Binder design against an Acidobacteriota CpXC domain-containing protein

This site on a CpXC domain-containing protein from Acidobacteriota poses a problem of mixed chemistry. Aliphatic and aromatic side chains lie among acidic loop residues, arginines and accessible backbone groups, so a binder has to cover nonpolar surface without stranding the polar groups beside it.

Target sequence: MALDERDFFISRNDTRSDRLTCPRCKRVNEYQMRWVVRTRKDRIPPGADERDRALFAKLRDYMIRVDDSVTCKTCGKKFDIPSQHSLVFLQT

Starting 91-residue minibinder: DGYVVQGPYKIKGKKRLVRITYDEDYNEVVINIFEIETGKLLKEKVVPLKDLKEKFGAKKAEEIVEAIKESYRKNKALPKQLEEIIKALVQ

Structure prediction before any mutation:
């Protein structure tokens, strides 16, 4: 069985206020967004093969936004959140 | 030695976490697709560099590998060139 994020990371849910620019009206508003915070485990889980061990050594703590769209609080346009703002590596 | 890039990407209308690894010891590109909220592995594709060259041509395959390395070195998001590999995995 291939390992996945549940094997490599401790995950927790985090709700954050994100500031997003509407592509139609250009207004910036704050939106409550769901994020998952993933912290790499201290030790690689049992059952890891050599490839898993090499990967685990390169993995970094990150957070990723679950929500992918919002409705503009000003003009009502539903718009997608840009992907480049939806994953953030965390400092460690 | 290895190189790892990752980012959100929409596959068939659903946002997924995509991770692309280049394993220099085996000369393989590994593509993993995860459900974002749970972290569950949905798909893994292992593509030897030889097969990448056959599919895209040697020059393009080398550009793809270099894009992975460059993105890893600079902690950049999933680059446009790698979207072609992701699309090739959708069957």
């Amino acid at each position: 069985m291939a390992l996945d994020e549940r094997d490599f990371f401790i995950s927790r849910n985090d709700t954050r206020s994100d500031r997003l620019t509407c592509p139609r009206c250009k207004r910036v508003n704050e939106y409550q967004m769901r994020w998952v915070v993933r912290t790499r485990k201290d030790r690689i889980p049992p059952g890891a093969d050599e490839r898993d061990r090499a990967l685990f050594a390169k993995l970094r703590d990150y957070m990723i936004r679950v929500d992918d769209s919002v409705t503009c609080k000003t003009c009502g346009k539903k718009f997608d959140i840009p992907s480049q703002h939806s994953l953030v590596f965390l400092q460690t | 030695d290895g190189y790892v890039v990752q980012g959100p990407y929409k596959i068939k209308g659903k946002k997924r976490l995509v991770r692309i690894t280049y394993d220099e010891d085996y000369n393989e590109v590994v593509i993993n697709i995860f459900e974002i909220e749970t972290g569950k592995l949905l798909k893994e594709k292992v593509v030897p560099l030889k097969d990448l060259k056959e599919k895209f041509g040697a020059k393009k395959a080398e550009e793809i590998v270099e894009a992975i390395k460059e993105s890893y070195r600079k902690n950049k998001a999933l680059p446009k060139q790698l979207e072609e590999i992701i699309k090739a995995l959708v069957q």

Structures and outcomes alike are computed rather than measured, so every effect on binding is a prediction. Each variant is made from, and compared with, the working design, meaning the best so far. Substitutions are always in the binder, and target residues are labelled as such.

The first variant is G7->A/E28->A. In the binder's first strand, G7 grazes target L87, while E28 in the third strand forms a salt bridge with target R51. The prediction places the variant level with the working design, which stays unchanged. A7 adds little contact and A28 loses the bridge, but binder E44 now pairs with target R51, which may compensate.

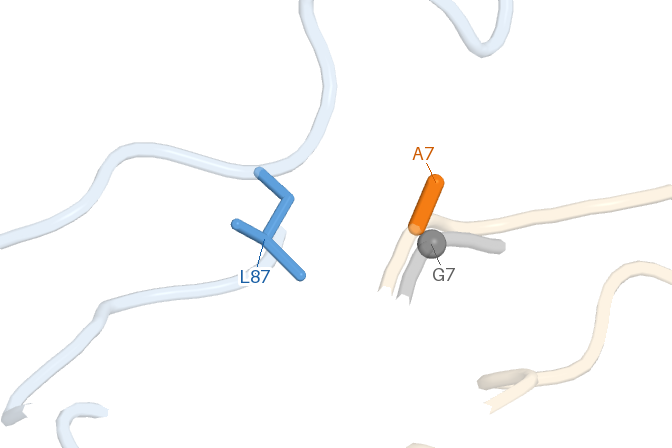
G7->A beside target L87, with the old side chain gray, the new one orange and target residues blue. Only one of the repeated predictions is pictured each time, with dashes for its possible hydrogen bonds; the description keeps to bonds found in a majority of the models.

K15->E/L17->M alters the second strand. K15 hydrogen-bonds to the backbone of target R65 and D67 and rests on target D68, while L17 lies against target E5, Y62 and I64. The complex is predicted to form about as readily, and neither substitution is kept. E15 finds a hydrogen bond to target S83, and M17 still meets target E5 and I64, suggesting that flexible methionine can stand in for leucine.

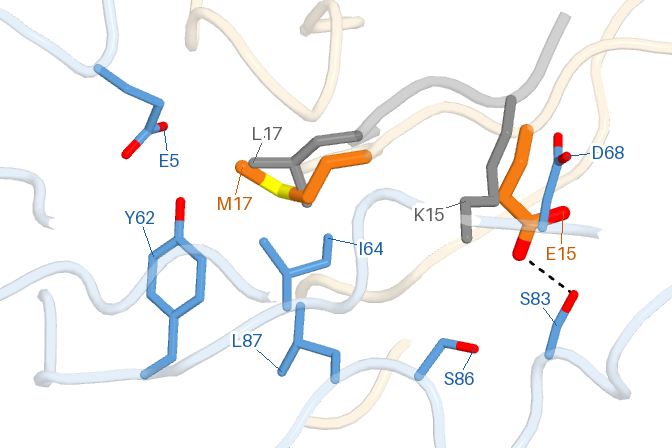
K15->E/L17->M among target E5, Y62, I64, D68 and S83.

T38->F/L41->R changes two loop residues. T38 brushes target R6 and R38, and L41 holds target D4 through packing and a backbone hydrogen bond. All told, the variant is expected to bind much the same and is set aside. F38 remains peripheral, while R41 keeps the backbone bond and adds one to the backbone of target L3. The larger side chains seem to find little extra surface to cover.

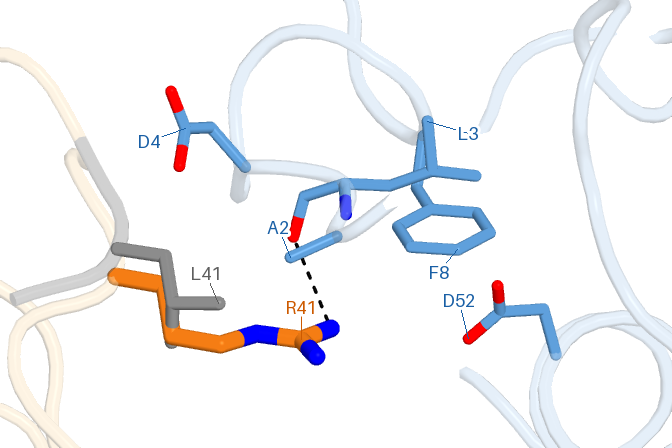
L41->R near target A2, L3 and D4.

In F34->N/G39->D, the third-strand F34 starts against target D4 and E5, and loop residue G39 shares a backbone-to-backbone hydrogen bond with target E5. Calculations indicate that the pair disfavors complex formation, so it is dropped. N34 hydrogen-bonds to target E5, but D39 loses the backbone bond and, though it touches target R6 and R38, brings its charge near that same glutamate. Repulsion and the loss of aromatic packing could both contribute.

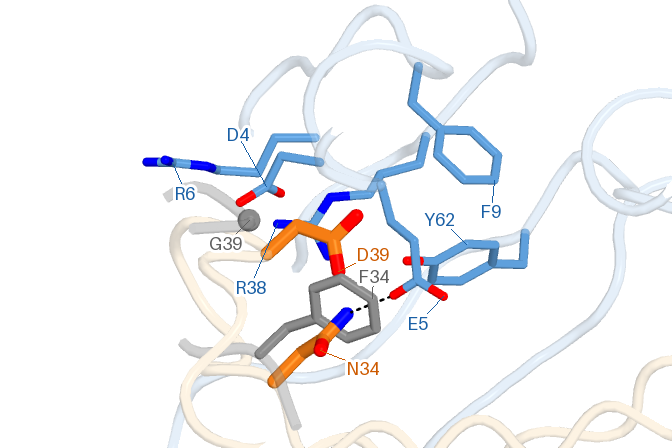
F34->N/G39->D with target D4, E5, R6 and R38.

T38->D/Y72->E places acids at T38, in light contact with target R6 and R38, and at Y72 in the second helix, which skims target K58. In the model, the binder appears to bind far less tightly, and the pair is rejected. It adopts a different pose, with D38 grazing target V36 and V66 and E72 lacking a steady partner. The faint original contacts do not explain so large a change.

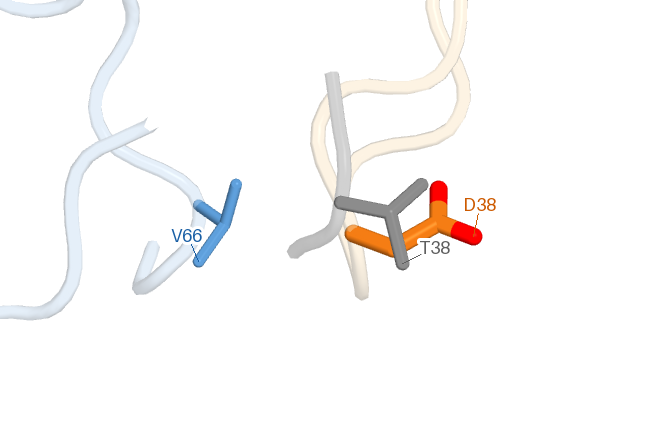
T38->D near target V66, with the old binder laid onto the new pose.

V4->Q/G39->R replaces a first-strand valine resting on target L55 and the glycine bonded to target E5. Should both be made, recognition is predicted to deteriorate sharply, so neither is adopted. Q4 makes a backbone hydrogen bond to target R60. R39 keeps the bond to target E5 but lies against the like-charged target R38, to which binder E37 loses its backbone bond. With either charge at position 39 accompanying a loss, this loop may need glycine's small size or flexibility.

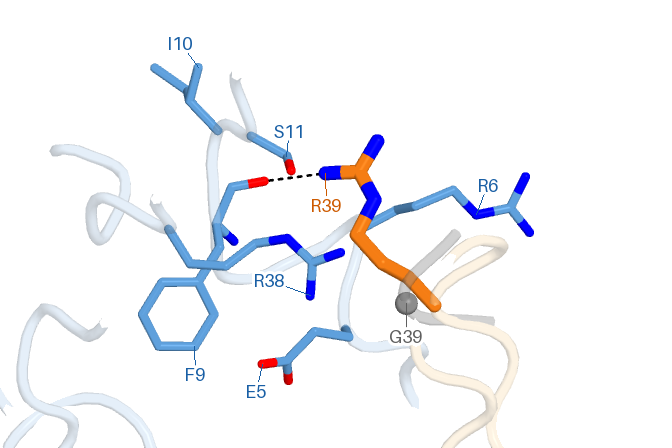
G39->R among target E5, R6, F9, S11 and R38.

I36->Q/E37->Y alters the same loop. Both original residues make backbone hydrogen bonds to target R38 and touch target V66; I36 also covers target I64, and E37 forms a salt bridge with target R34. The prediction puts this variant far below the working design, which stands. The backbone bonds survive, but Q36 leaves target V66, Y37 gives up the salt bridge, and binder K10 loses its bridge to target D80. Poorer nonpolar packing and lost charge pairing are both plausible causes.

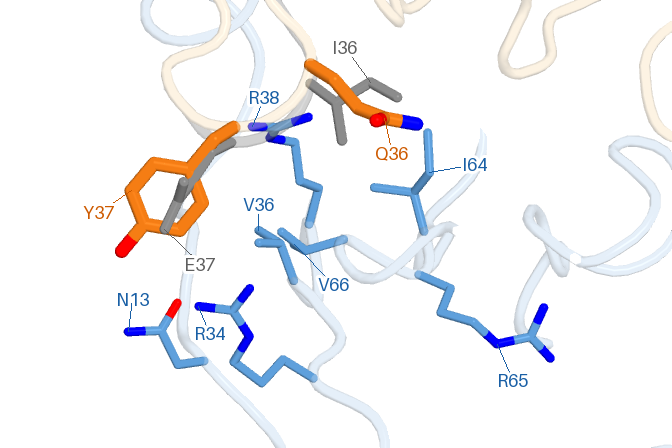
I36->Q/E37->Y with target R34, V36, R38, I64 and V66.

In P8->V/N75->G, the first-strand P8 starts on target S83 and S86, and loop residue N75 hydrogen-bonds to target R60. The complex is predicted to form more readily, and this becomes the working design. V8 keeps both serine contacts and reaches target I64, while G75 bonds to target R60 through its backbone. Valine suits a strand and extends the nonpolar contact, which may outweigh the loosening of binder Q6 from target L87 and F89, although glycine could share the credit.

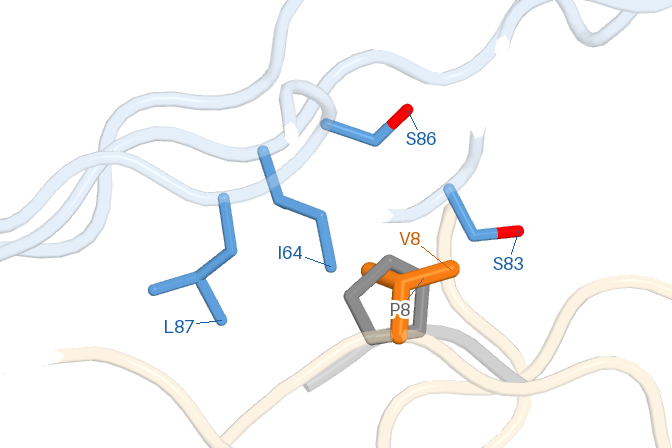
P8->V beside target I64, S83, S86 and L87.

Q6->R/A77->D adds charges at the first-strand Q6 and loop residue A77, whose light contacts both include target L87 and F89. Overall, the variant is expected to bind more weakly and is discarded. The new arginine lies against target F9 and Y62 and bonds to the backbone of target R60, while D77 stays loosely beside the leucine and phenylalanine. A carboxylate probably suits that nonpolar patch poorly, and binder R19 also loses its packing against target L59.

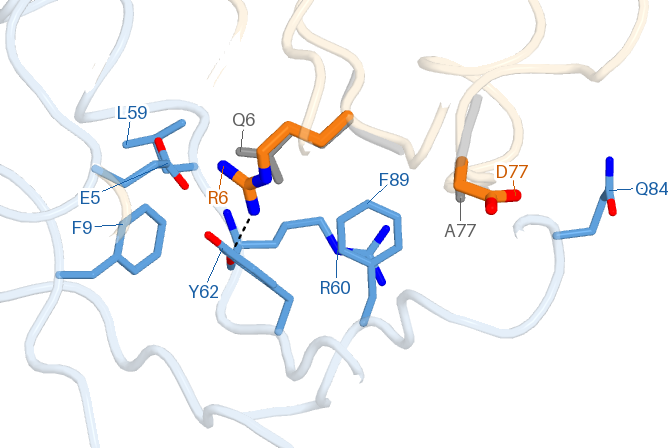
Q6->R/A77->D with target F9, R60, Y62, Q84 and F89.

L17->V/E44->A shortens L17, which lies on target E5 and I64, and the fourth-strand E44, which has no steady partner. Calculations indicate that this disfavors the complex, and the working design is retained. V17 keeps target I64 but no longer reaches target E5, and A44 only grazes target A2. Valine may be too short here, though the effect of removing the glutamate cannot be separated out.

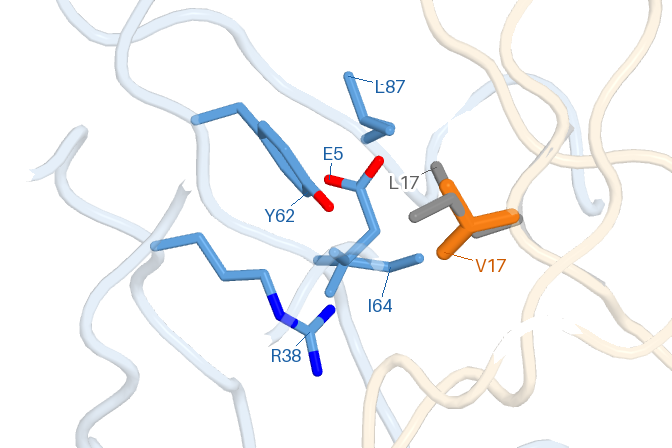
L17->V among target E5, Y62, I64 and L87.

F34->Y/A77->V modifies the ring lying on target D4 and E5 and the alanine that just reaches target L87 and F89. The modelled binder appears to bind more tightly, and both substitutions join the working design. Y34 keeps the ring's contacts, V77 settles against target L87 and F89, and binder Q6 regains its packing on both. Better coverage of this nonpolar patch is a likely reason, although the tyrosine may also help.

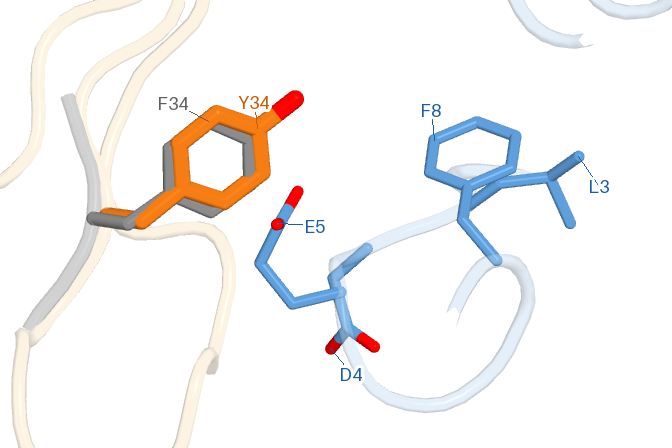
F34->Y beside target L3, D4, E5 and F8.

Y26->F/K40->R makes conservative changes in loops, where Y26 has no lasting target contact and K40 brushes target D4 and R6. Should these be made, recognition is expected to continue essentially unaltered, so they are not carried forward. F26 stays unengaged and R40 stays marginal, which probably accounts for the indifference.

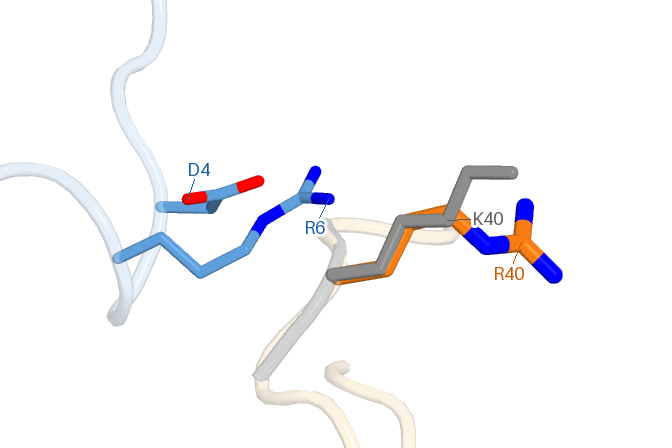
K40->R near target D4 and R6.

K15->Y/Y26->E changes the unengaged Y26 along with K15, which now rests on target D68 and bonds to the backbone of target I81. The prediction places the variant about even with the working design, which is kept. Y15 lies across target D68, D80 and S83 and hydrogen-bonds to target D80, while E26 finds no partner. One set of polar contacts seems to replace another of similar worth.

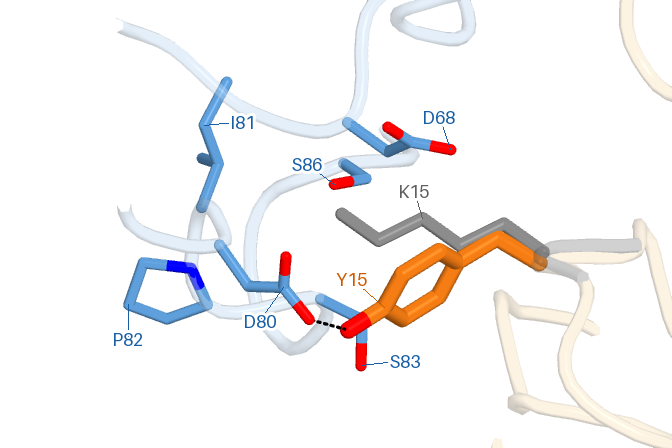
K15->Y with target D68, D80, I81 and S83.

V8->K/I36->W replaces two residues that share target I64; V8 also meets target S83 and S86, and I36 meets target V66 and R38. The complex is predicted to form far less readily, and the variant is dropped. K8 gains a salt bridge to target D68 and a bond to the backbone of target R65 in place of valine's packing. W36 keeps only target I64, losing the backbone bond to target R38, and binder K10 parts from target D80. The new polar contacts apparently cannot replace the fit of two compact, branched side chains.

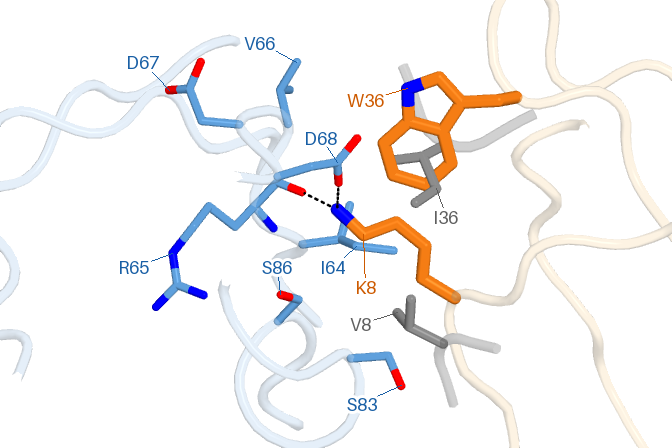
V8->K/I36->W among target I64, R65, V66 and D68.

E28->D/K80->T shortens the acid paired with target R51 and replaces a third-helix lysine that skims target Q84. On balance, the variant is predicted to bind no differently and is left aside. D28 preserves the salt bridge and T80 remains peripheral, suggesting that side-chain length matters little at either position.

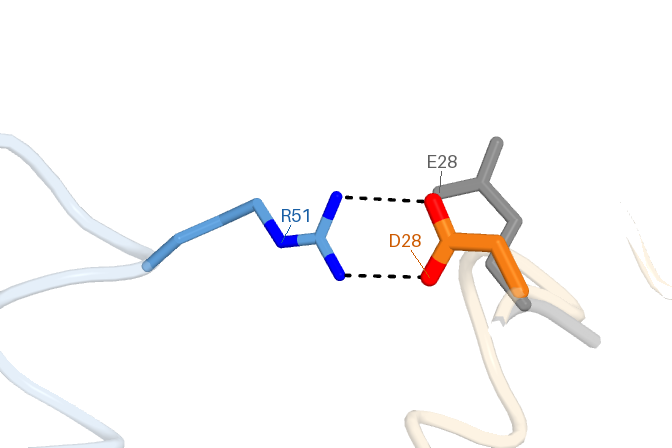
E28->D beside target R51.

K15->N/I36->W changes the lysine touching target D68 and I81 and the isoleucine covering target I64 and V66. Calculations indicate that the pair strongly disfavors complex formation, and it is rejected. N15 makes only faint contacts and binder V77 slips off target L87, yet W36 keeps isoleucine's contacts and adds a bond to the backbone of target R65. These contacts hardly explain the size of the loss. Since other replacements of K15 are tolerated, tryptophan's bulk is the likelier cause.

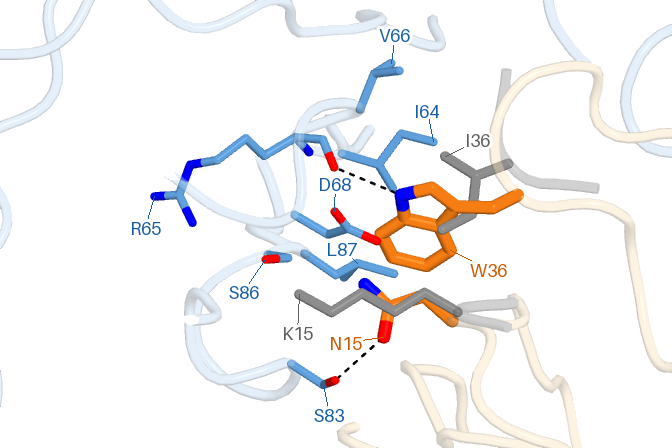
K15->N/I36->W with target I64, R65, V66, D68 and S83.

L17->F/L41->Y puts rings in place of L17, on target E5 and I64, and L41, which now only brushes target A2, L3 and D4. In the model, the binder appears to bind less tightly, so both leucines stay. F17 additionally reaches target Y62 and L87, and Y41 engages target A2 and D4. However, binder Q6 loses target L87 and binder Y34 loses target D4, so the new rings may be displacing useful neighbors.

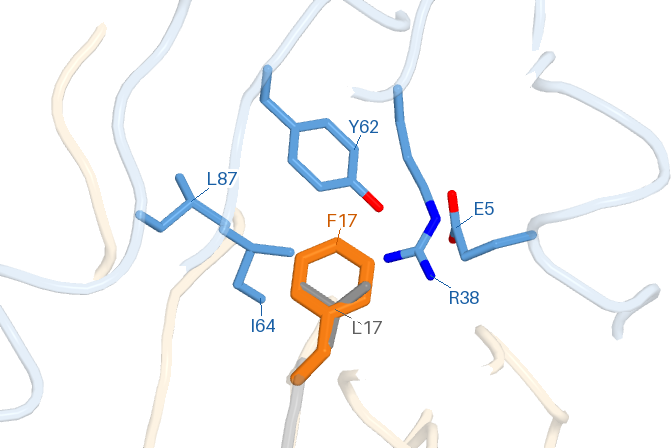
L17->F among target E5, Y62, I64 and L87.

K15->R/Y22->F alters the second strand at K15, which contacts target D68 and I81, and at Y22, which has no steady target contact. Should both be made, recognition is predicted to stay much the same, and the working design is unchanged. R15 still rests on target D68 and hydrogen-bonds to target S86 instead, while F22 remains unengaged. The polar surroundings of position 15 seem to offer interchangeable partners.

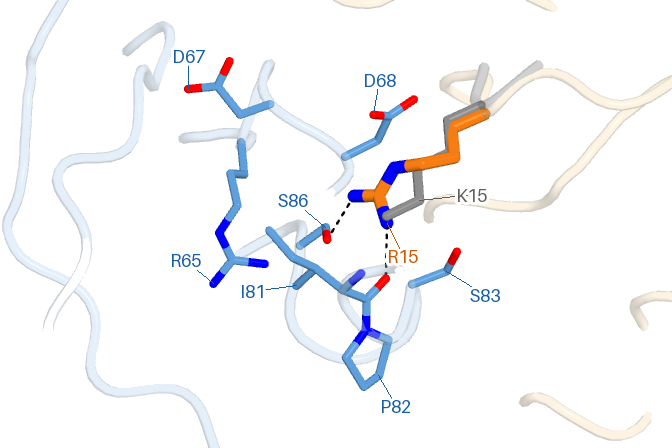
K15->R with target D68, I81, S83 and S86.

The best design overall carries P8->V/F34->Y/N75->G/A77->V. It is predicted to bind far better than the starting design, and its interface is modelled with confidence.

Final sequence: DGYVVQGVYKIKGKKRLVRITYDEDYNEVVINIYEIETGKLLKEKVVPLKDLKEKFGAKKAEEIVEAIKESYRKGKVLPKQLEEIIKALVQ

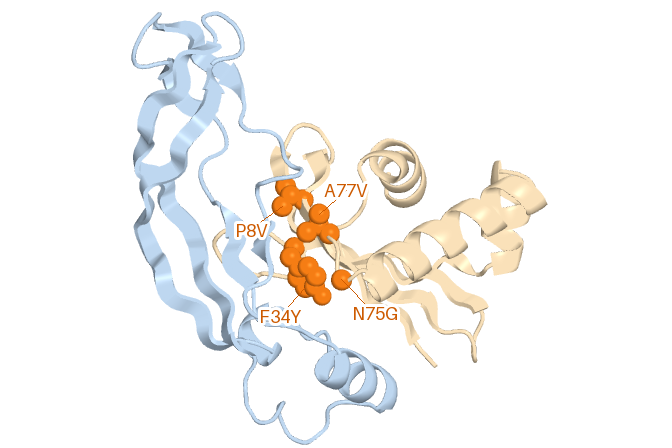
The whole final complex, with the target pale blue, the binder pale orange and the side chains that differ from the start as orange spheres.

The predictions favor moderately sized aliphatic side chains on this target's nonpolar surface: binder V8, L17 and I36 around target I64, and binder V77 on target L87 and F89. Methionine appears acceptable at position 17. They also favor an aromatic ring at binder position 34 against target D4 and E5, and an intact loop in which I36 and E37 make backbone bonds to target R38 and G39 makes one to target E5. Glycine at position 75 suffices to bond to target R60. Salt bridges from binder K10, R19 and E37 to target D80, E5 and R34, respectively, complete the interface, though K10 and R19 are never varied. Binder positions 15, 26 and 28 each accept several side chains without predicted gain.

Because the substitutions come in pairs, each single-position preference is an inference. With that caution, the predictions argue against glutamine or tryptophan at binder position 36, valine or phenylalanine at 17, charged side chains at 8, 39 or 77, and acids at 38 and 72 together. They favor filling out nonpolar contacts modestly while preserving the backbone hydrogen bonds and charge pairs around them.